Nanobody replacements against a Deinococcus radiodurans Roadblock/LAMTOR2 protein

The target is a Roadblock/LAMTOR2 domain-containing protein from Deinococcus radiodurans: MRHFPASLWSCESCGGFLLCLKRRPVLSASVAASVPFALQRSFPMTMLSKPERLKSILQNLRISLPELRGAMVATTDGLPIAQAFSDNTDANRVAAMAATALGLGKRINDTLGTGSLNEMSVSGVDGQVFIYSVGAKGVLAVVAPAGTNLGLLHMEARDAAQAVASVL

The starting nanobody, numbered sequentially rather than by an antibody scheme, is: QVQLVETGGGLVQPGGSLRLSCTASGFTGTINRMTWYRQAPGKQRELVAVIYVKDGLINYTDSVRGRFTISRDNTKNMVYLQMNSLKPEDTAVYYCNVGYEASWGQGTQVTVSS

Predicted starting complex, target first:
């Protein structure tokens, strides 16, 4: 009988593993977990409430970036408004932390003379969190796994943030 | 308020072609992101193609790259999807979106079967 392949090990560093998994394997696992709310299909355009509109925008962001673990809209005071996460996430804690981080990022830029904040990020070994200012009072947090295409992520997140700002 | 109307779907044999059109009305401001999505029966909606007007960038999901072409008409906020070399796996309801608009249109059905 052939040895069970150590190819699972070598594939992560071989030319195929990173490319094979970057967009598809993480996608399928994450997407399957994220399907609980499809309210968009049953509503006329004008009948969506503000929280439902925000939720729809976050779900569209996850469709565009299927590898995302989730996204959240909060106030700068740290109150969650809408979320779309793959797993069970403590929205109140995340919203409070995201608002604090955004405020700290703004103060760092002010102190060091680096201009208006583009985004605040926190990088861990297994992923990254990106935090964007949304209008005057909003915060968008986006959680991505390691190896995410950051250029594409920022383009999508900034367009989503603009849509969120127009709802707030 | 924004309205999205998709047209151009239909029944086609494998290897055939269709051209989808999307009209977006009621949108204020400039539109940067124009997209096509699709949803097959029992599956989640997925991205098919995107154009970023300001950046001059176009991207496709891997399964349609080289077969589908997204384009737009700036003067009318219209988005098109030229679909060539159609496969049964392309069978779905196709939706357009502009910006990150929260509302969806009715979509247009594309069916590829022999």
């Amino acid at each position: 009988m052939r040895h069970f392949p150590a190819s699972l090990w070598s594939c992560e560093s071989c030319g195929g593993f990173l490319l094979c998994l970057k967009r598809r394997p993480v996608l399928s696992a994450s997407v399957a977990a994220s399907v609980p709310f499809a309210l968009q299909r049953s509503f006329p355009m004008t009948m969506l409430s503000k929280p439902e509109r925000l939720k729809s925008i976050l779900q569209n962001l996850r469709i565009s970036l299927p590898e995302l673990r989730g996204a959240m809209v909060a106030t700068t005071d740290g109150l969650p408004i809408a979320q779309a996460f793959s797993d069970n996430t403590d929205a109140n804690r995340v919203a409070a932390m995201a608002a604090t981080a955004l405020g700290l990022g703004k103060r760092i830029n002010d102190t060091l003379g680096t201009g208006s904040l583009n985004e605040m990020s926190v990088s861990g070994v297994d992923g990254q969190v990106f935090i964007y200012s949304v209008g005057a009072k909003g915060v968008l947090a986006v959680v991505a796994p390691a190896g995410t295409n950051l250029g594409l992520l920022h383009m999508e997140a900034r367009d989503a943030a603009q849509a969120v700002a127009s709802v707030l | 308020q924004v309205q999205l109307v998709e047209t151009g779907g239909g029944l086609v044999q494998p290897g055939g072609s269709l051209r989808l059109s999307c009209t977006a009305s009621g949108f204020t401001g400039t539109i940067n992101r124009m997209t096509w999505y699709r949803q097959a029966p029992g599956k989640q909606r997925e991205l098919v193609a995107v154009i970023y007007v300001k950046d001059g960038l176009i991207n496709y999901t891997d399964s349609v790259r080289g077969r589908f072409t997204i384009s737009r008409d700036n003067t009318k906020n219209m988005v098109y999807l030229q679909m060539n070399s159609l496969k049964p796996e392309d069978t779905a309801v196709y939706y357009c979106n502009v910006g990150y608009e929260a509302s969806w249109g009715q979509g247009t059905q594309v069916t590829v079967s022999s």

All structures and binding changes here are computational predictions, not experimental observations.

The first candidate carries R33W + A102V + S103N, and predicted affinity falls sharply. In the starting binder, R33 of CDR1 forms a salt bridge with target E156 and a hydrogen bond to target S64. In CDR3, A102 lies against target R53, and S103 bonds to the backbone of target M45. The candidate cannot be placed reliably. Losing the charge pair is a plausible cause, but the three replacements cannot be separated.

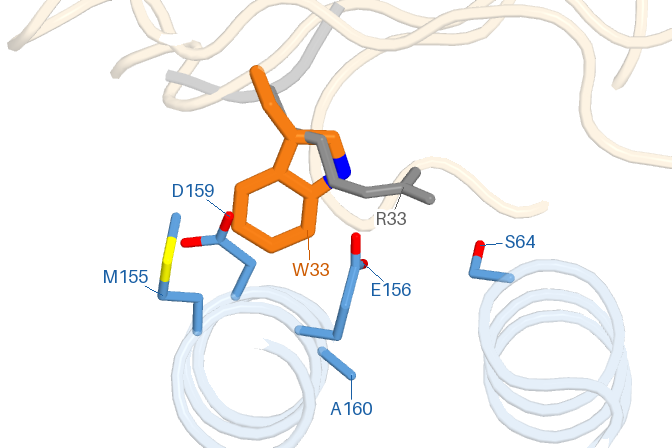
R33W overlaid on the earlier pose near target S64, E156 and D159, with the old side chain gray, the new one orange and target residues blue. In every panel, a dashed line is a polar contact in that particular model; the text goes by what most predictions agree on, which may be fewer bonds.

With D55E in CDR2, predicted binding is stronger. The aspartate only grazes target M155, whereas the glutamate packs against it in a shifted pose. The charge is unchanged, so the extra methylene probably helps by reaching the methionine. This becomes the running best.

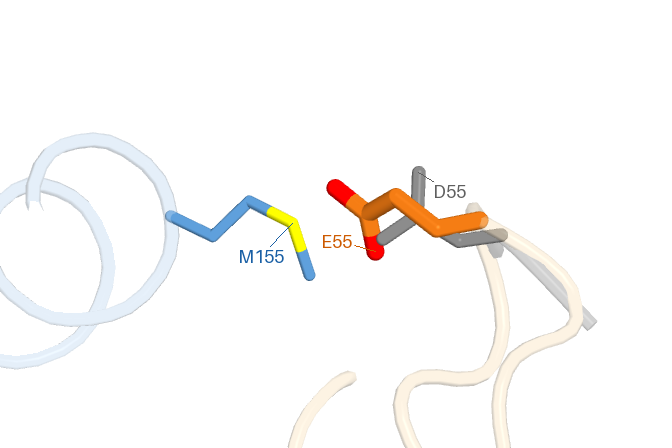
D55E beside target M155.

Y52R, also in CDR2, leaves predicted affinity essentially unchanged. The tyrosine rests on target M155 and E156 and hydrogen-bonds to the latter. Arginine keeps contact with M155 and forms salt bridges with target E156 and D159, but binder N32 and R33 lose contacts with D159. The gains and losses may cancel, and Y52 stays.

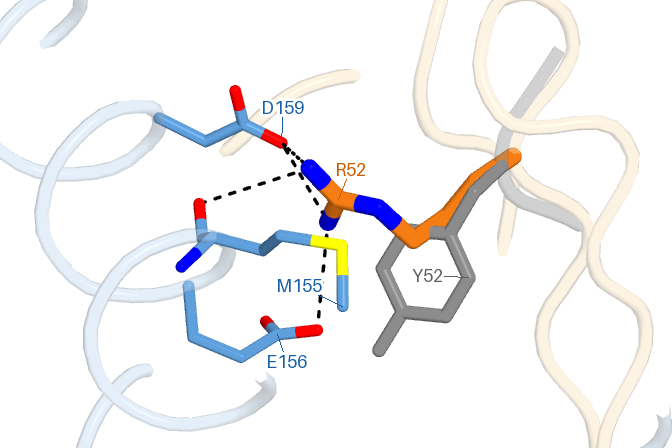
Y52R with target M155, E156 and D159.

Computed binding goes down with R33K + Y52H. Lysine preserves the salt bridge to target E156 and the bond to target S64, but no longer lies against target D159. Histidine makes the same kinds of contact as tyrosine. Both side chains are smaller and may fill the site less well, though either could be responsible. Neither is kept.

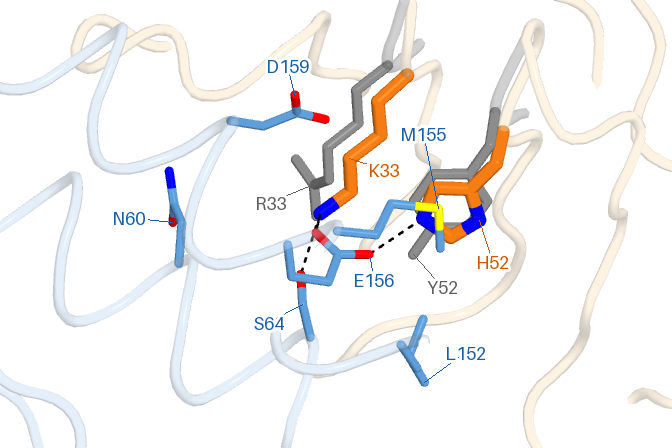
R33K + Y52H near target S64, M155, E156 and D159.

E55S + L57K is predicted to destabilize the complex greatly. Both original CDR2 residues lean on target M155, and the candidate has no dependable pose. Serine may be too short to reach the methionine, while lysine puts a charge where leucine offered a nonpolar surface. The running best is unchanged.

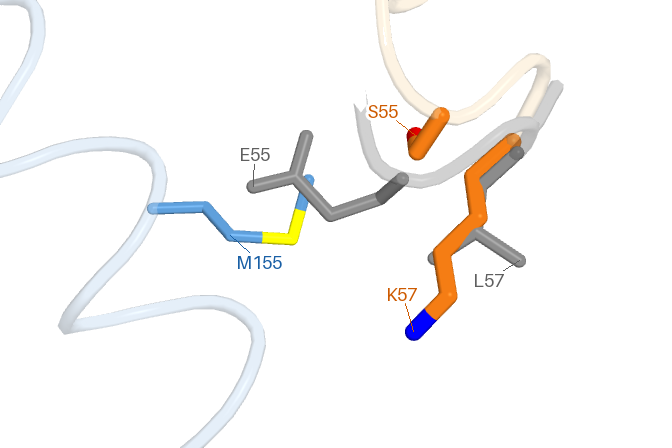
E55S + L57K around target M155.

Predicted affinity rises with A102W in CDR3. Alanine contacts target R53 and I57, and its backbone hydrogen-bonds to target S56. Tryptophan retains all of this and also reaches target M45 and L48. Its broad ring probably covers nonpolar surface that a methyl group leaves exposed. W102 joins the running best.

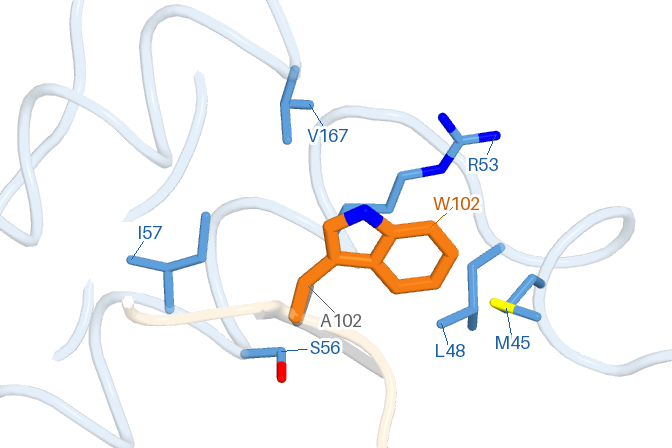
A102W among target M45, L48, R53 and I57.

For N32R in CDR1, predicted binding is much weaker. Asparagine hydrogen-bonds to target D159. Arginine makes a salt bridge with that residue, but also comes close to the positively charged target R158, and the binder adopts a different pose. Repulsion in this arrangement may outweigh the new charge pair, and the candidate is set aside.

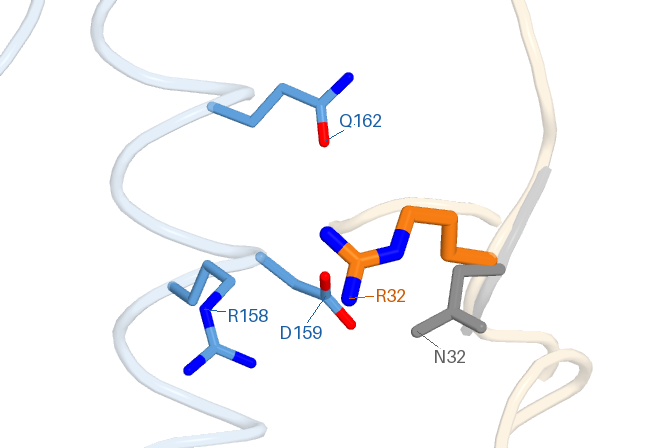
N32R near target R158, D159 and Q162.

N59L + G99N is predicted to stabilize the complex. In CDR2, N59 has no lasting contact, while leucine brushes target W9, E12 and L152. In CDR3, glycine skims target D159 and A163, and asparagine only A163. The pose shifts and binder N32 loses its bond to D159. These faint contacts do not explain the gain, but both replacements carry forward.

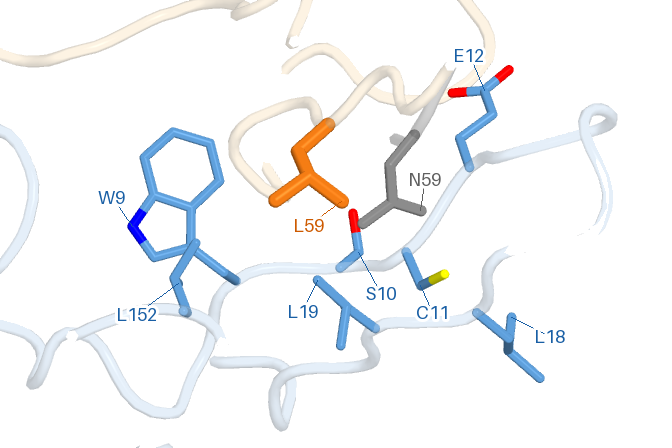
N59L near target W9, E12 and L152.

With N32R + G56N + S103R, predicted affinity increases. N32 now hardly reaches target Q162, whereas arginine packs against it and forms a hydrogen bond. N56 in CDR2 and R103 in CDR3 give up their predecessors' marginal contacts. Elsewhere, binder R33 gains packing against target E156, and binder L59 against target L152. All three replacements enter the running best, with no way to divide the credit. N32R alone was unfavorable in the earlier design, so its effect probably depends on its neighbors and the pose.

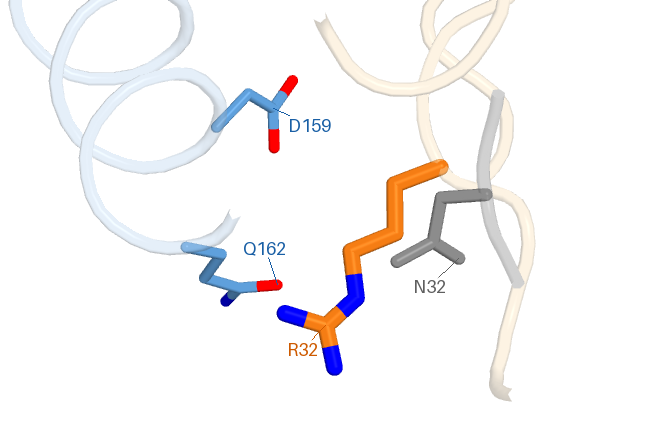
N32R beside target D159 and Q162.

R32G + E55H + Y100W makes computed binding go down steeply. Glycine abandons target Q162, while histidine still touches target M155. Y100, in CDR3, nestles among target I57, N60, L61, E156, D159 and A160, and hydrogen-bonds to target S64 and E156. Tryptophan keeps much of the packing but neither bond, and framework Y37 of the binder loses target N60. The missing tyrosine hydroxyl may matter, though it is not tested alone. The running best stands.

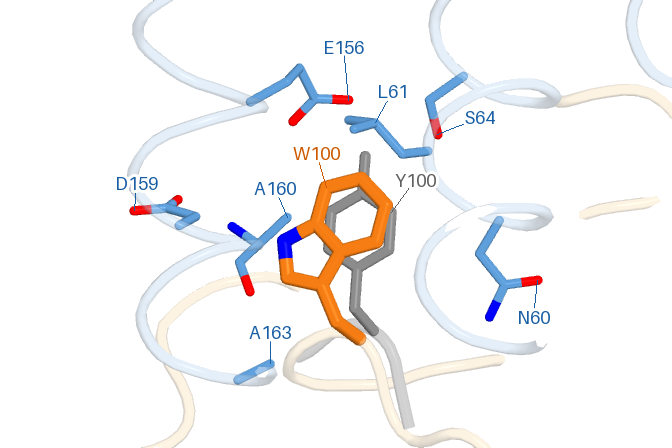
Y100W amid target N60, L61, S64, E156 and D159.

Y52N brings a large decrease in predicted affinity. Tyrosine spans target L152, M155 and E156. Asparagine packs only against M155 and hydrogen-bonds to target D159 instead of E156, while binder Y37 loses its bonds to target N60 and S64. Since arginine was tolerated here earlier, the position seems to need reach toward E156 more than an aromatic ring. Tyrosine remains.

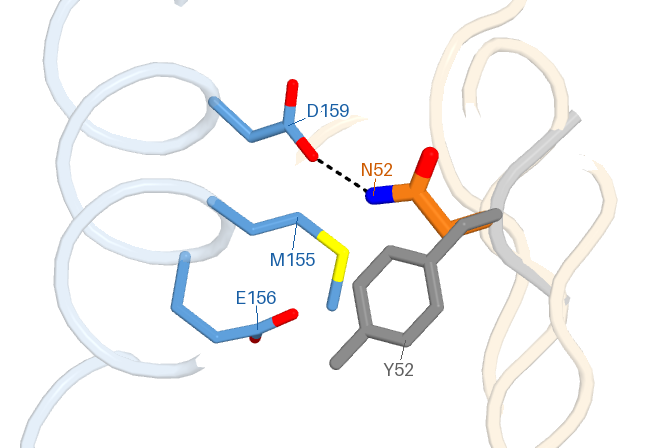
Y52N near target M155, E156 and D159.

Predicted binding is far weaker for R33K + N97S + Y100P. Lysine pairs with target E156 and D159 but loses the bond to target S64. In CDR3, serine drops the light touch of N97 on target N60, and proline reduces the broad contacts of Y100 to N60 alone. The binder sits differently, plausibly because so much tyrosine packing is gone, although all three changes may contribute. None is retained.

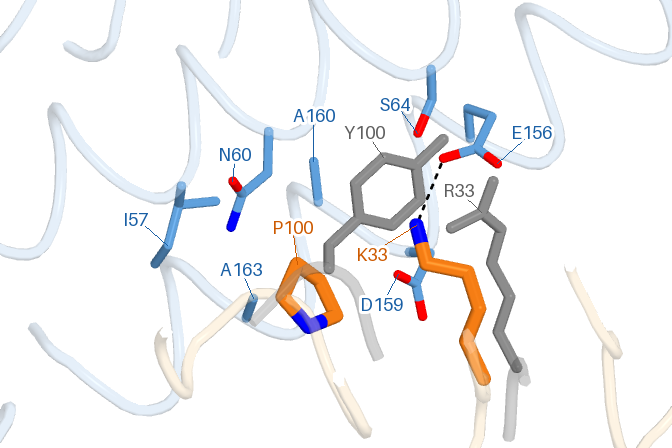
R33K + Y100P near target N60, S64, E156 and D159.

Under R32Y + N97S, predicted affinity falls. Tyrosine trades the arginine's hydrogen bond to target Q162 for bonds to the backbone of target D159 and A163, and serine makes no stable contact. Binder L57 and R103 gain packing, but binder R33 loses packing against target E156 and binder Y37 leaves target N60. The new contacts apparently do not repay those losses, so the running best holds.

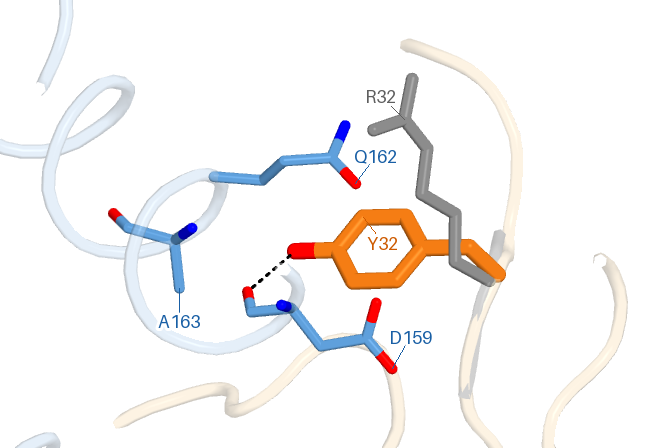
R32Y beside target D159, Q162 and A163.

Y52R + K54G + W102V is predicted to destabilize the complex severely. Arginine again pairs with target E156 and D159, but lacks the tyrosine's contact with target L152. CDR2 position 54 has no sustained contact either way. Valine keeps target R53 and I57 but misses target L48, and binder Y37 again loses N60. Because Y52R was neutral earlier and W102 was a gain, the smaller valine is a reasonable but unproven suspect. The candidate is dropped.

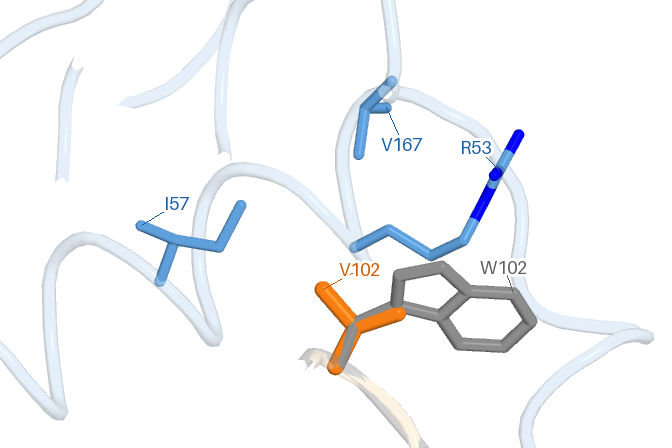
W102V near target R53, I57 and V167.

Computed binding drops a long way with N97Y. Where asparagine scarcely meets target N60, tyrosine packs against it and forms a hydrogen bond. Binder W104 also gains a bond to N60, but binder Y37 loses both its bond and its packing there. The bulky ring probably displaces an existing partner and shifts the pose, so added contacts need not add stability. N97 stays.

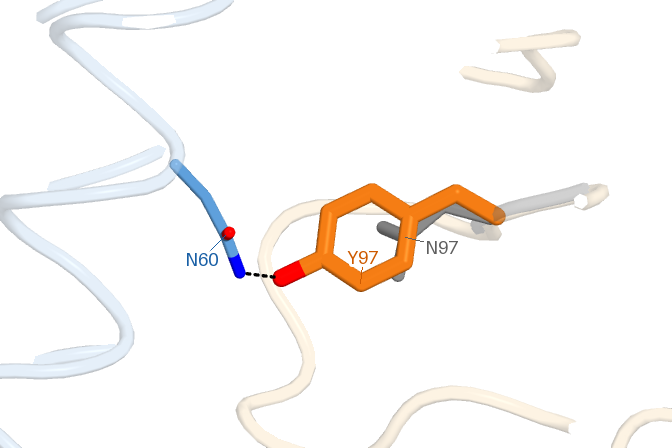
N97Y next to target N60.

For Y52V + L59N + N97H, predicted affinity decreases greatly, and no trustworthy pose emerges. Valine cannot supply the hydrogen bond from Y52 to target E156, asparagine replaces the leucine lying on target L152, and histidine adds bulk near target N60. Each echoes an earlier result, but none can be singled out or is carried forward.

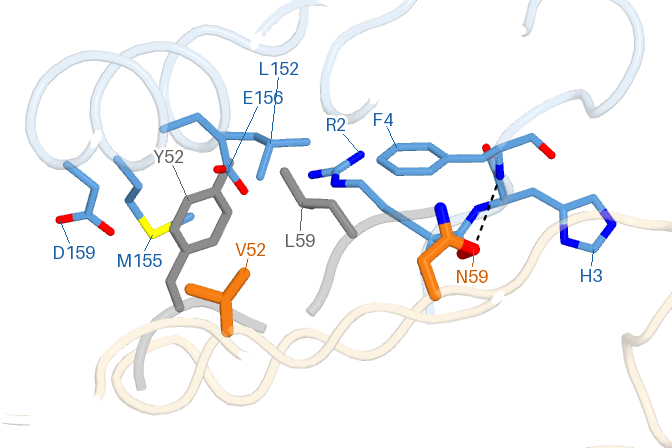
Y52V + L59N near target L152, M155 and E156.

R33Y makes predicted binding much weaker. Arginine bonds to target S64, lies along target E156 and D159, and forms a salt bridge with E156. With tyrosine, the binder's placement is uncertain. This single replacement suggests that a neutral ring cannot stand in for a flexible, positive side chain beside two acids. Arginine is kept.

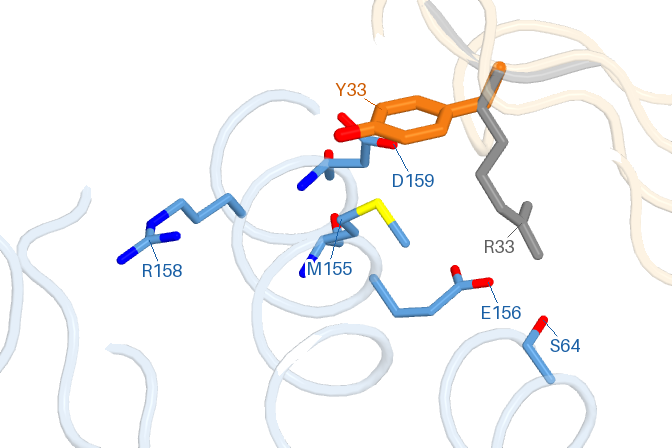
R33Y overlaid on the earlier pose near target S64, E156 and D159.

With R33A + W102N, predicted affinity falls heavily. Alanine loses all the arginine's partners and merely grazes target L79 in a different pose. Asparagine holds none of the tryptophan's contacts with target L48, R53 and I57. Removing a charged and a nonpolar anchor together probably leaves too little to hold the original orientation.

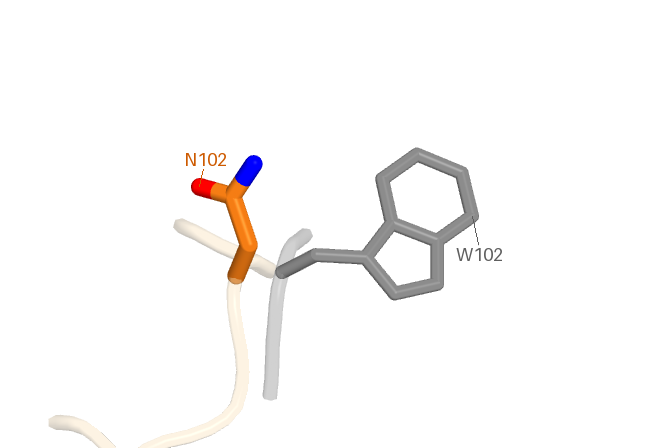
R33A + W102N viewed at position 102, with no target residue near enough to draw.

The best design overall comes from the ninth candidate and carries N32R + D55E + G56N + N59L + G99N + A102W + S103R. Its predicted binding is far stronger than that of the starting nanobody, and its interface is modelled with confidence.

The final sequence is: QVQLVETGGGLVQPGGSLRLSCTASGFTGTIRRMTWYRQAPGKQRELVAVIYVKENLILYTDSVRGRFTISRDNTKNMVYLQMNSLKPEDTAVYYCNVNYEWRWGQGTQVTVSS

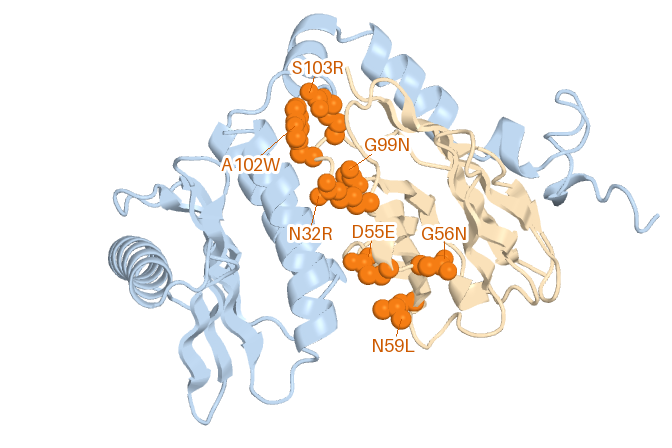
The final complex, with the target pale blue, the binder pale orange and side chains that differ from the start as orange spheres.

Against this target, the predictions favor arginine at binder position 33, facing target S64, E156 and D159, and tyrosine at 100, packing between the target's helices and bonding to S64 and E156, although Y100 is only replaced in combinations. Position 52 suits a long hydrogen-bonding side chain that reaches target M155 and E156. Position 102 favors a large aromatic over target L48, R53 and I57, and glutamate at 55 reaches M155 better than aspartate. With less direct support, leucine at 59 suits target L152, and arginine at 32 fits when it can meet target Q162.

The predictions also favor preserving the hold of binder framework Y37 on target N60 and S64, which loosens in several candidates with weaker computed binding. They argue against neutral residues at 33, short side chains at 52, 100 or 102, bulk at 97, and a positive charge placed close to target R158.